Designing a minibinder for rice Replication protein A 14 kDa subunit

The target is the Replication protein A 14 kDa subunit from Oryza.

Target sequence: MDTSGPAAFVNGEILKMFVGRRVRTVVQAQREEGGLLIGQSTDGHQLTIKGASGAPMSHYVEIIGIAEPNQAIRAEVCTDFGENFDPAPFNGLCKLANGQMKDLFL

Starting binder sequence: MKTYKMTVRGDGKVWEAIQEFESEESIIWFISFAAHGLLGVWVSKFLVIKAEDGRFTAYPKDPDYDPDDPNEILVIVEEL

Computed backbone of the complex, before any changes:
């Protein structure tokens, strides 16, 4: 599985700026509805993950996929990080990767 | 919460930023996410060294790694 392709680091605050692009984010799984995974982003936004299944509730899951309107992502790769995850540094990385360090990460 | 200077080298360039981290675990998580994004590999392919003065240095695990090559990835996190 190749996770080295261009995928912008995003959290809930900035996801809307990347609609149509490949993104990388982390959500804490909250529930599944109609085959959709509903999760909370590291900055507290509710995201809808399409094409993801079997994520244990309350686990942090990295989602690599295509951003869609209305806070949604069509998942290509899902990686289960478990419950032991620190969400705060992820938000900091999103800010740097899309700002001061965008030439390095994008 | 403490303030750190982060330096990232790659692609012939150097970036610097000021970051605040709650703990050393948070620094390690941050480095892990950065390595994953830059190299497409998880932290198991990245060597993270904490010096006695508390400075973190991270770079790819590679016996042919050349620390003087400005295109090689290097991350430094040090407390201000």
């Amino acid at each position: 599985m190749d996770t080295s392709g261009p995928a912008a680091f995003v959290n809930g605050e900035i996801l809307k700026m990347f609609v149509g692009r490949r993104v990388r984010t982390v959500v804490q799984a909250q529930r599944e509805e109609g085959g959709l995974l509903i999760g909370q982003s590291t900055d507290g936004h509710q995201l809808t993950i399409k094409g993801a299944s079997g994520a244990p509730m309350s686990h942090y899951v990295e989602i690599i996929g295509i951003a869609e309107p209305n806070q949604a992502i069509r998942a290509e790769v899902c990686t289960d990080f478990g419950e032991n995850f620190d969400p705060a540094p992820f938000n900091g990385l999103c800010k740097l990767a899309n700002g001061q360090m965008k030439d390095l990460f994008l | 919460m403490k303030t750190y200077k982060m330096t990232v080298r790659g692609d012939g360039k150097v970036w610097e930023a000021i970051q605040e981290f709650e703990s050393e675990e948070s620094i390690i998580w941050f480095i892990s996410f950065a390595a994953h994004g830059l190299l497409g590999v998880w932290v198991s392919k990245f060597l993270v060294i904490k010096a006695e003065d508390g400075r973190f240095t991270a770079y790819p695990k590679d016996p042919d790694y050349d620390p003087d090559d400005p295109n090689e990835i290097l991350v430094i996190v040090e407390e201000l």

Every structure here is a prediction, and every effect on binding comes from a computed assessment of the interface rather than from an experiment.

1. Problem: The starting design is the first incumbent, the design to beat. What does W29G, in the binder's first helix, do? Solution: Predicted affinity decreases. W29 rests against target F85 and D86, whereas the glycine variant cannot be placed reliably on the target. Glycine has no side chain to cover that patch and is a poor helix former, and either could account for the loss.

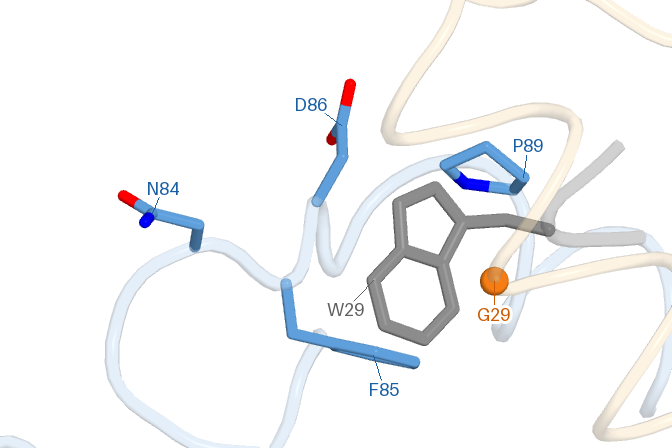
W29G is shown near target N84, F85, D86 and P89, with the old side chain gray, the new residue orange and target residues blue. The close-ups each come from a single predicted structure, whose polar contacts are dashed; only those that persist from model to model count as bonds in the text.

2. Problem: How does F21L, in the binder's second strand, compare? Solution: It ranks worse. F21 only grazes target P89, yet leucine leaves the binding mode uncertain. So light a contact hardly explains the result; the ring may help support the binder's own fold.

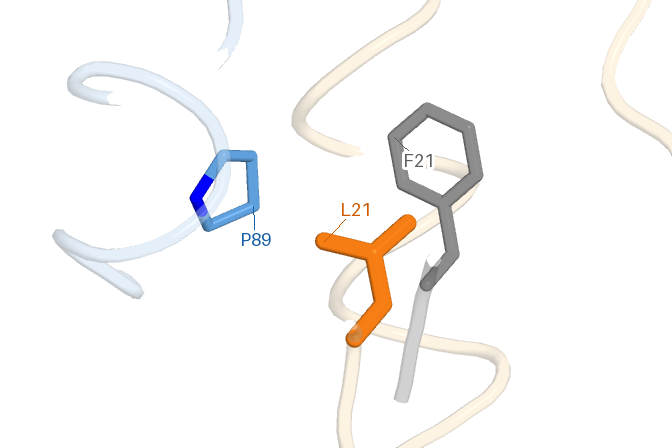
F21L is shown beside target P89.

3. Problem: What follows from F33I in the first helix? Solution: Predicted affinity is about unchanged, and the incumbent stays. Isoleucine keeps the ring's contacts with target F85, F90 and L93 and adds target F9. Elsewhere, binder F21 and A34 gain packing and binder W29 gains a hydrogen bond, with no net benefit. This hydrophobic patch apparently accepts an aliphatic side chain as readily as an aromatic one.

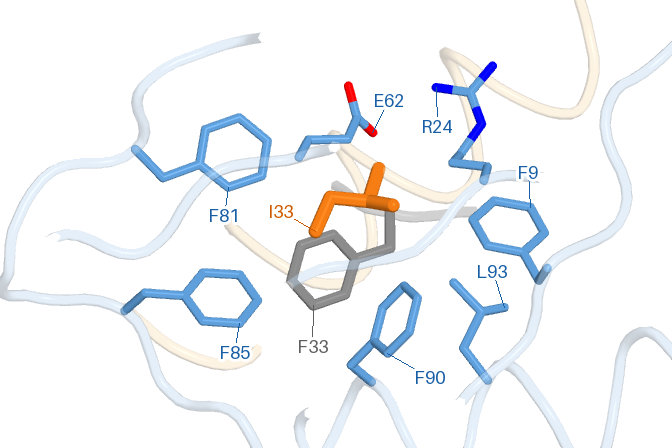
F33I is shown among target residues including F9, F85, F90 and L93.

4. Problem: How does M6R, in the binder's first strand, fare? Solution: The variant is predicted to bind worse. Binder M6 lies against target M101, pairing flexible, nonpolar side chains. With arginine no dependable model of the complex emerges, plausibly because a charged group is costly to bury there.

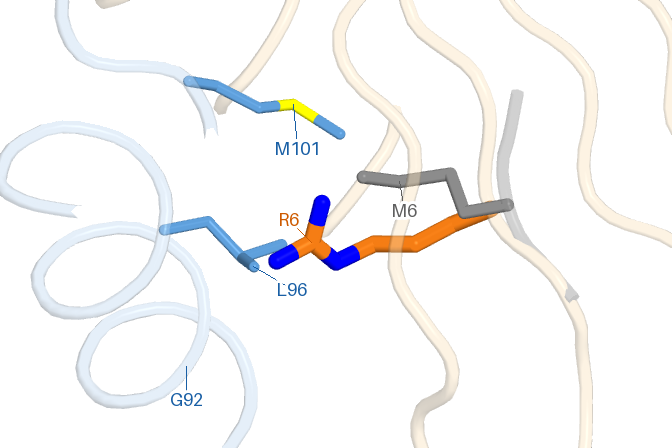
M6R is overlaid on the incumbent's pose near target G92, L96 and M101.

5. Problem: Where does F21V, in the second strand, rank? Solution: It scores below the incumbent. The faint contact between F21 and target P89 gives way to an uncertain placement of the binder. Valine generally suits strands, so its sharing leucine's outcome suggests that the size or shape of the ring matters.

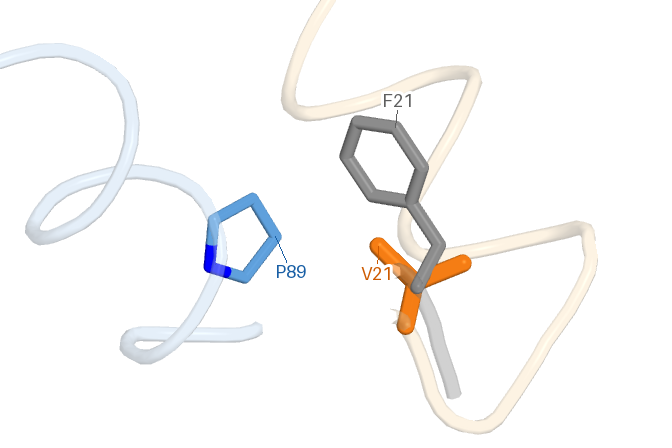
F21V is overlaid on the incumbent's pose beside target P89.

6. Problem: What is the effect of S26H, early in the first helix? Solution: Predicted affinity decreases. Serine forms a hydrogen bond with target D86, while the histidine variant's position is too doubtful to assign contacts. A bulky ring may be unable to reproduce the bond that a small hydroxyl makes.

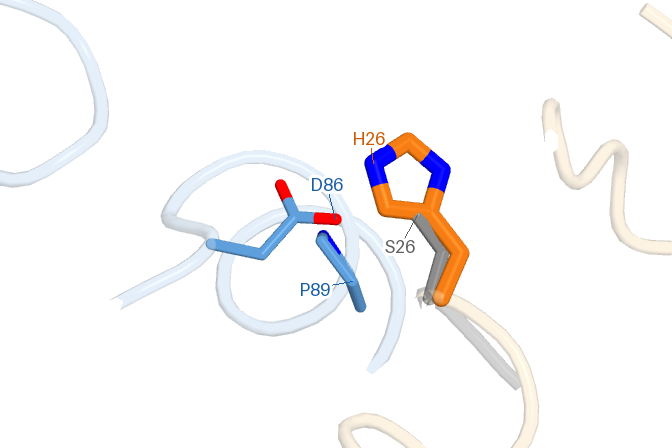
S26H is overlaid on the incumbent's pose near target D86 and P89.

7. Problem: What is the effect of H36S, later in the same helix? Solution: Predicted affinity increases greatly, and this variant becomes the incumbent. Histidine hydrogen-bonds to target E62; serine bonds to target R24 instead. Binder M6 gains target L96, binder W29 gains target F81, and binder W42 moves from target F81 to V77, while binder Q19 and F30 lose target L96. The smaller residue may let the helix settle more comfortably, though the new bond and the repacking cannot be credited separately.

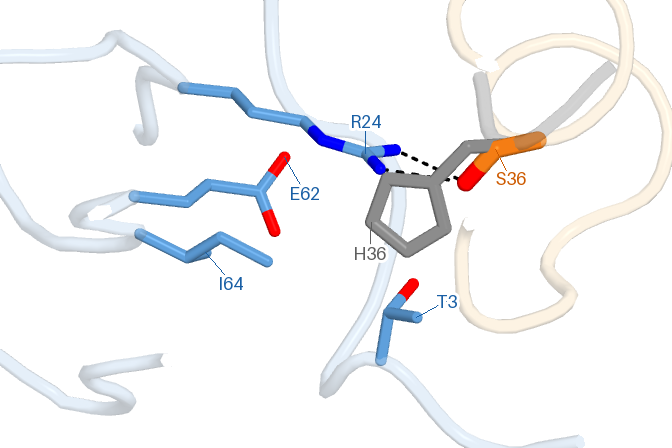
H36S is shown with target T3, R24, E62 and I64.

8. Problem: With H36S in place, how does L38R in the first helix compare? Solution: It ranks far worse. Leucine nestles against target L104 and F105, but arginine keeps only L104. Binder M6, S26 and W29 also lose contacts, despite gains at binder F33 and W42. The target's nonpolar C-terminal side chains probably make poor partners for a charged group.

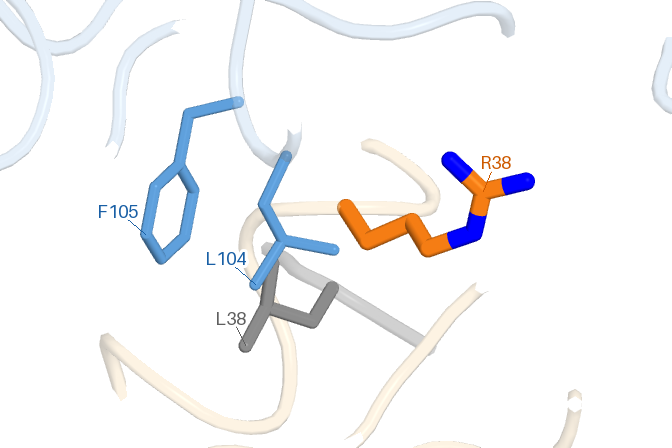
L38R is shown against target L104 and F105.

9. Problem: What does the charge reversal E16K, in the second strand, do? Solution: The variant ranks about level with the incumbent and is not carried forward. Both residues hydrogen-bond to target Q100 through their own backbone, which likely explains why the side chain's charge matters so little.

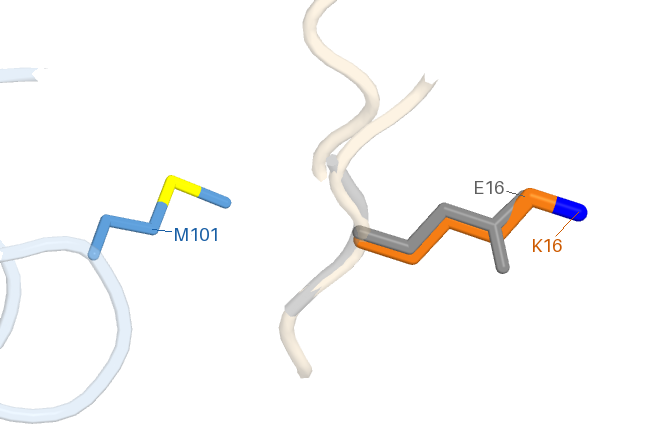
E16K is shown near target M101.

10. Problem: How does M6L, in the first strand, fare? Solution: It is predicted to bind about as well, so methionine stays. M6 now touches target L96 and M101, and leucine retains only M101. Unlike arginine, leucine keeps the site nonpolar, and packing against M101 appears to be enough.

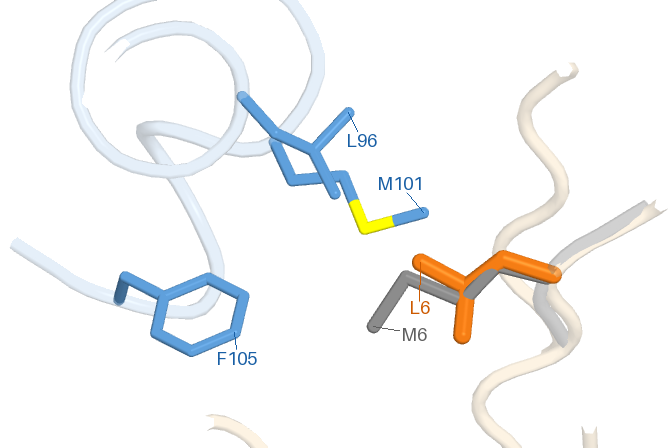
M6L is shown with target L96, M101 and F105.

11. Problem: What comes of A34M in the first helix? Solution: Predicted affinity decreases sharply. Alanine meets target F105, and methionine reaches target L93 as well. Binder S26 and F33 gain contacts too, but the strands suffer: binder M6 loses target L96, binder V8 loses target L104, and binder E16 loses its bond to target Q100. The longer side chain may act as a wedge that lifts the sheet away.

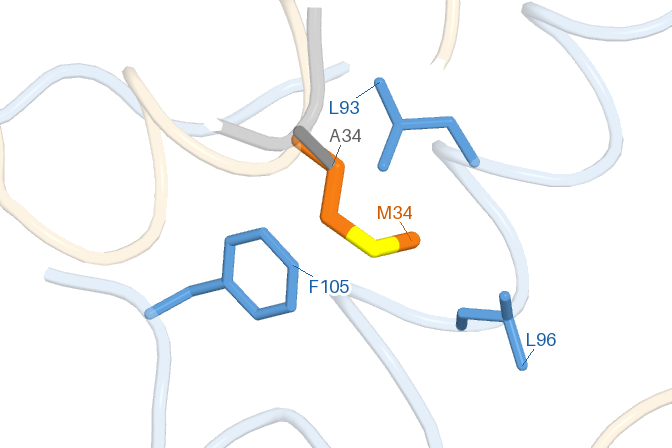
A34M is shown with target L93, L96 and F105.

12. Problem: Where does F30P, within the first helix, rank? Solution: It scores far below the incumbent. F30 covers target P89 and L93, and the proline variant yields no trustworthy bound arrangement. Proline removes the broad ring and cannot donate a helical backbone hydrogen bond, so both packing and helix shape probably suffer.

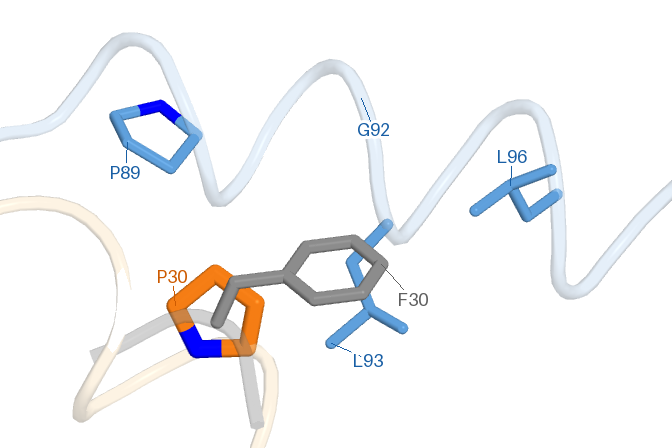
F30P is shown with target P89, G92, L93 and L96.

13. Problem: How does M6I, in the first strand, compare? Solution: It ranks worse. Isoleucine merely brushes target L96 and M101, both of which methionine contacts properly. Binder Q19 and F30 gain contacts, while binder V43 loses target F81. Since leucine is tolerated, nonpolar character alone seems insufficient: branching next to the backbone may keep isoleucine from fitting against M101.

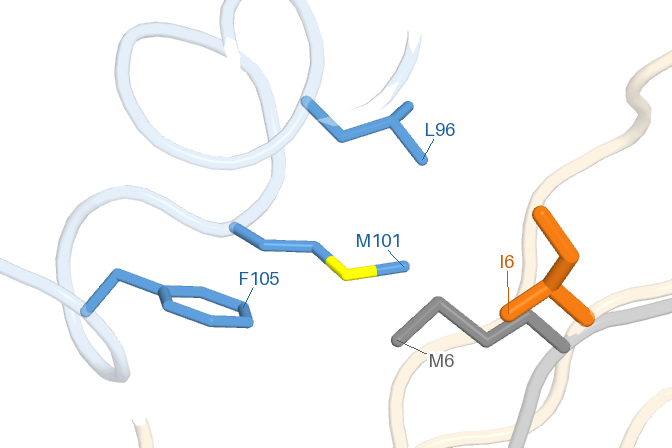
M6I is shown with target L96, M101 and F105.

14. Problem: What does F30I, in the first helix, do? Solution: The variant is predicted to bind much worse. Isoleucine keeps target P89 but trades target L93 for F90, and the whole binder shifts. Binder M6 loses target L96 and M101, and binder V8 loses target L104. Binder K13 gains a salt bridge to target D103, but binder E22 approaches the like charge of target D86. Together with the proline result, this suggests that the phenyl ring helps set the binder's position.

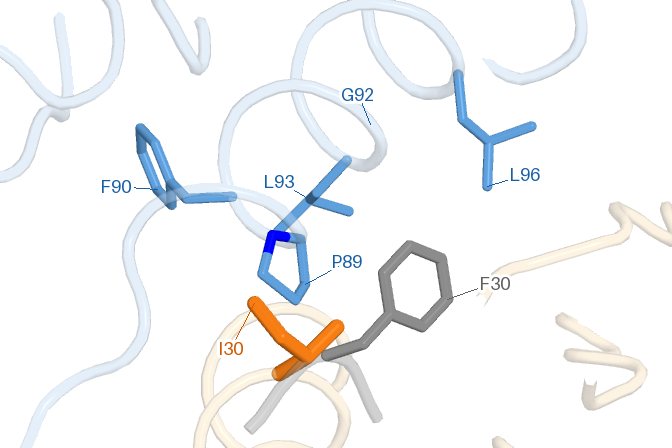
F30I is shown with target P89, F90, G92, L93 and L96.

15. Problem: How does G40H, in the loop after the first helix, fare? Solution: It scores above the incumbent and is carried forward with H36S. Glycine has no consistent partner on the target. Histidine lies against target G5 and P6, and its backbone hydrogen-bonds to target T3, while binder W42 gains target D2 and T3. The benefit plausibly comes from extending the interface onto the target's N-terminal segment.

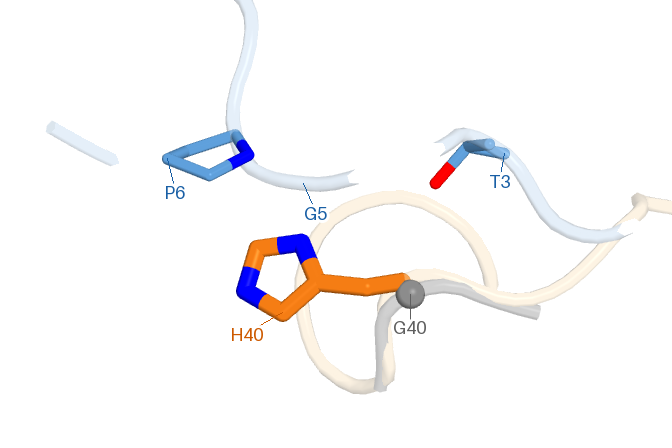
G40H is shown with target T3, G5 and P6.

16. Problem: What follows from W29Q in the first helix? Solution: Predicted affinity increases, and the mutation is kept. Tryptophan contacts target F81, F85 and D86; glutamine gives up F81, holds the others and adds a hydrogen bond to the D86 backbone. Binder E25, S26 and F33 lose some packing. Given the glycine result, this site seems to need a side chain that reaches the target loop, where a well-placed amide can outweigh aromatic bulk.

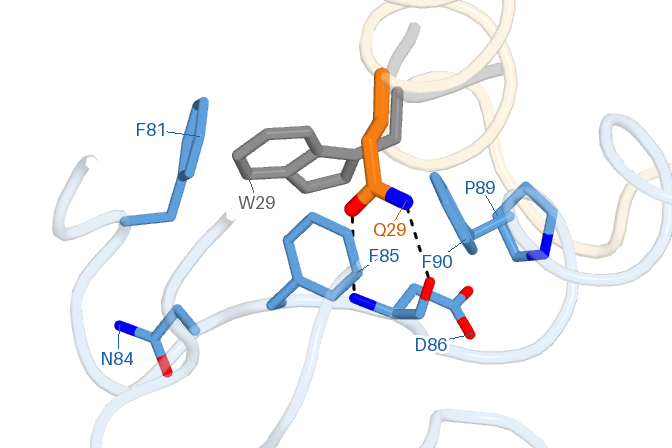
W29Q is shown among target residues including F81, F85 and D86.

The best design overall is W29Q+H36S+G40H, which ranks far better than the start and has a confidently predicted interface.

Its sequence: MKTYKMTVRGDGKVWEAIQEFESEESIIQFISFAASGLLHVWVSKFLVIKAEDGRFTAYPKDPDYDPDDPNEILVIVEEL

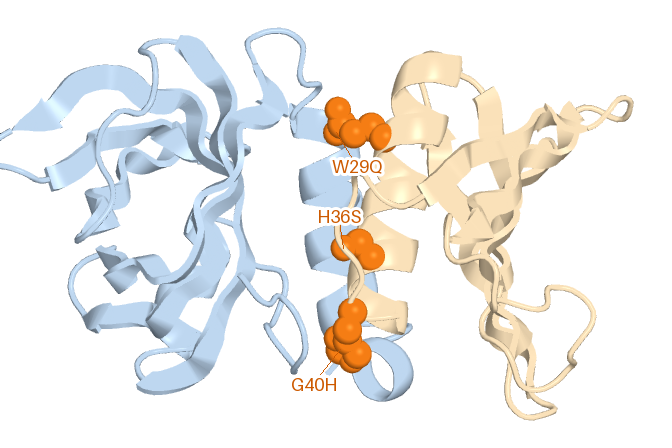
The final complex is shown with the target pale blue, the binder pale orange and the W29Q+H36S+G40H side chains as orange spheres.

For this target, the predictions favor a closely fitted nonpolar core. On the binder's helix, F30 covers target P89 and L93, L38 meets target L104 and F105, and position 33 takes phenylalanine or isoleucine against target F85 and F90, while position 34 does better small. On the binder's strands, V8 and W15 cover target M101 and L104, position 6 takes methionine or leucine, and position 21 prefers phenylalanine.

Around that core, they favor polar side chains of the right reach: serines at binder positions 26 and 36 for target D86 and R24, glutamine at 29 for the backbone of target D86, and histidine at 40 beside target P6, with binder W42 also covering the target's N-terminal segment. They argue against arginine at binder positions 6 and 38, isoleucine at 6, added bulk at 26, 34 and 36, glycine at 29, and removal of the rings at 21 and 30.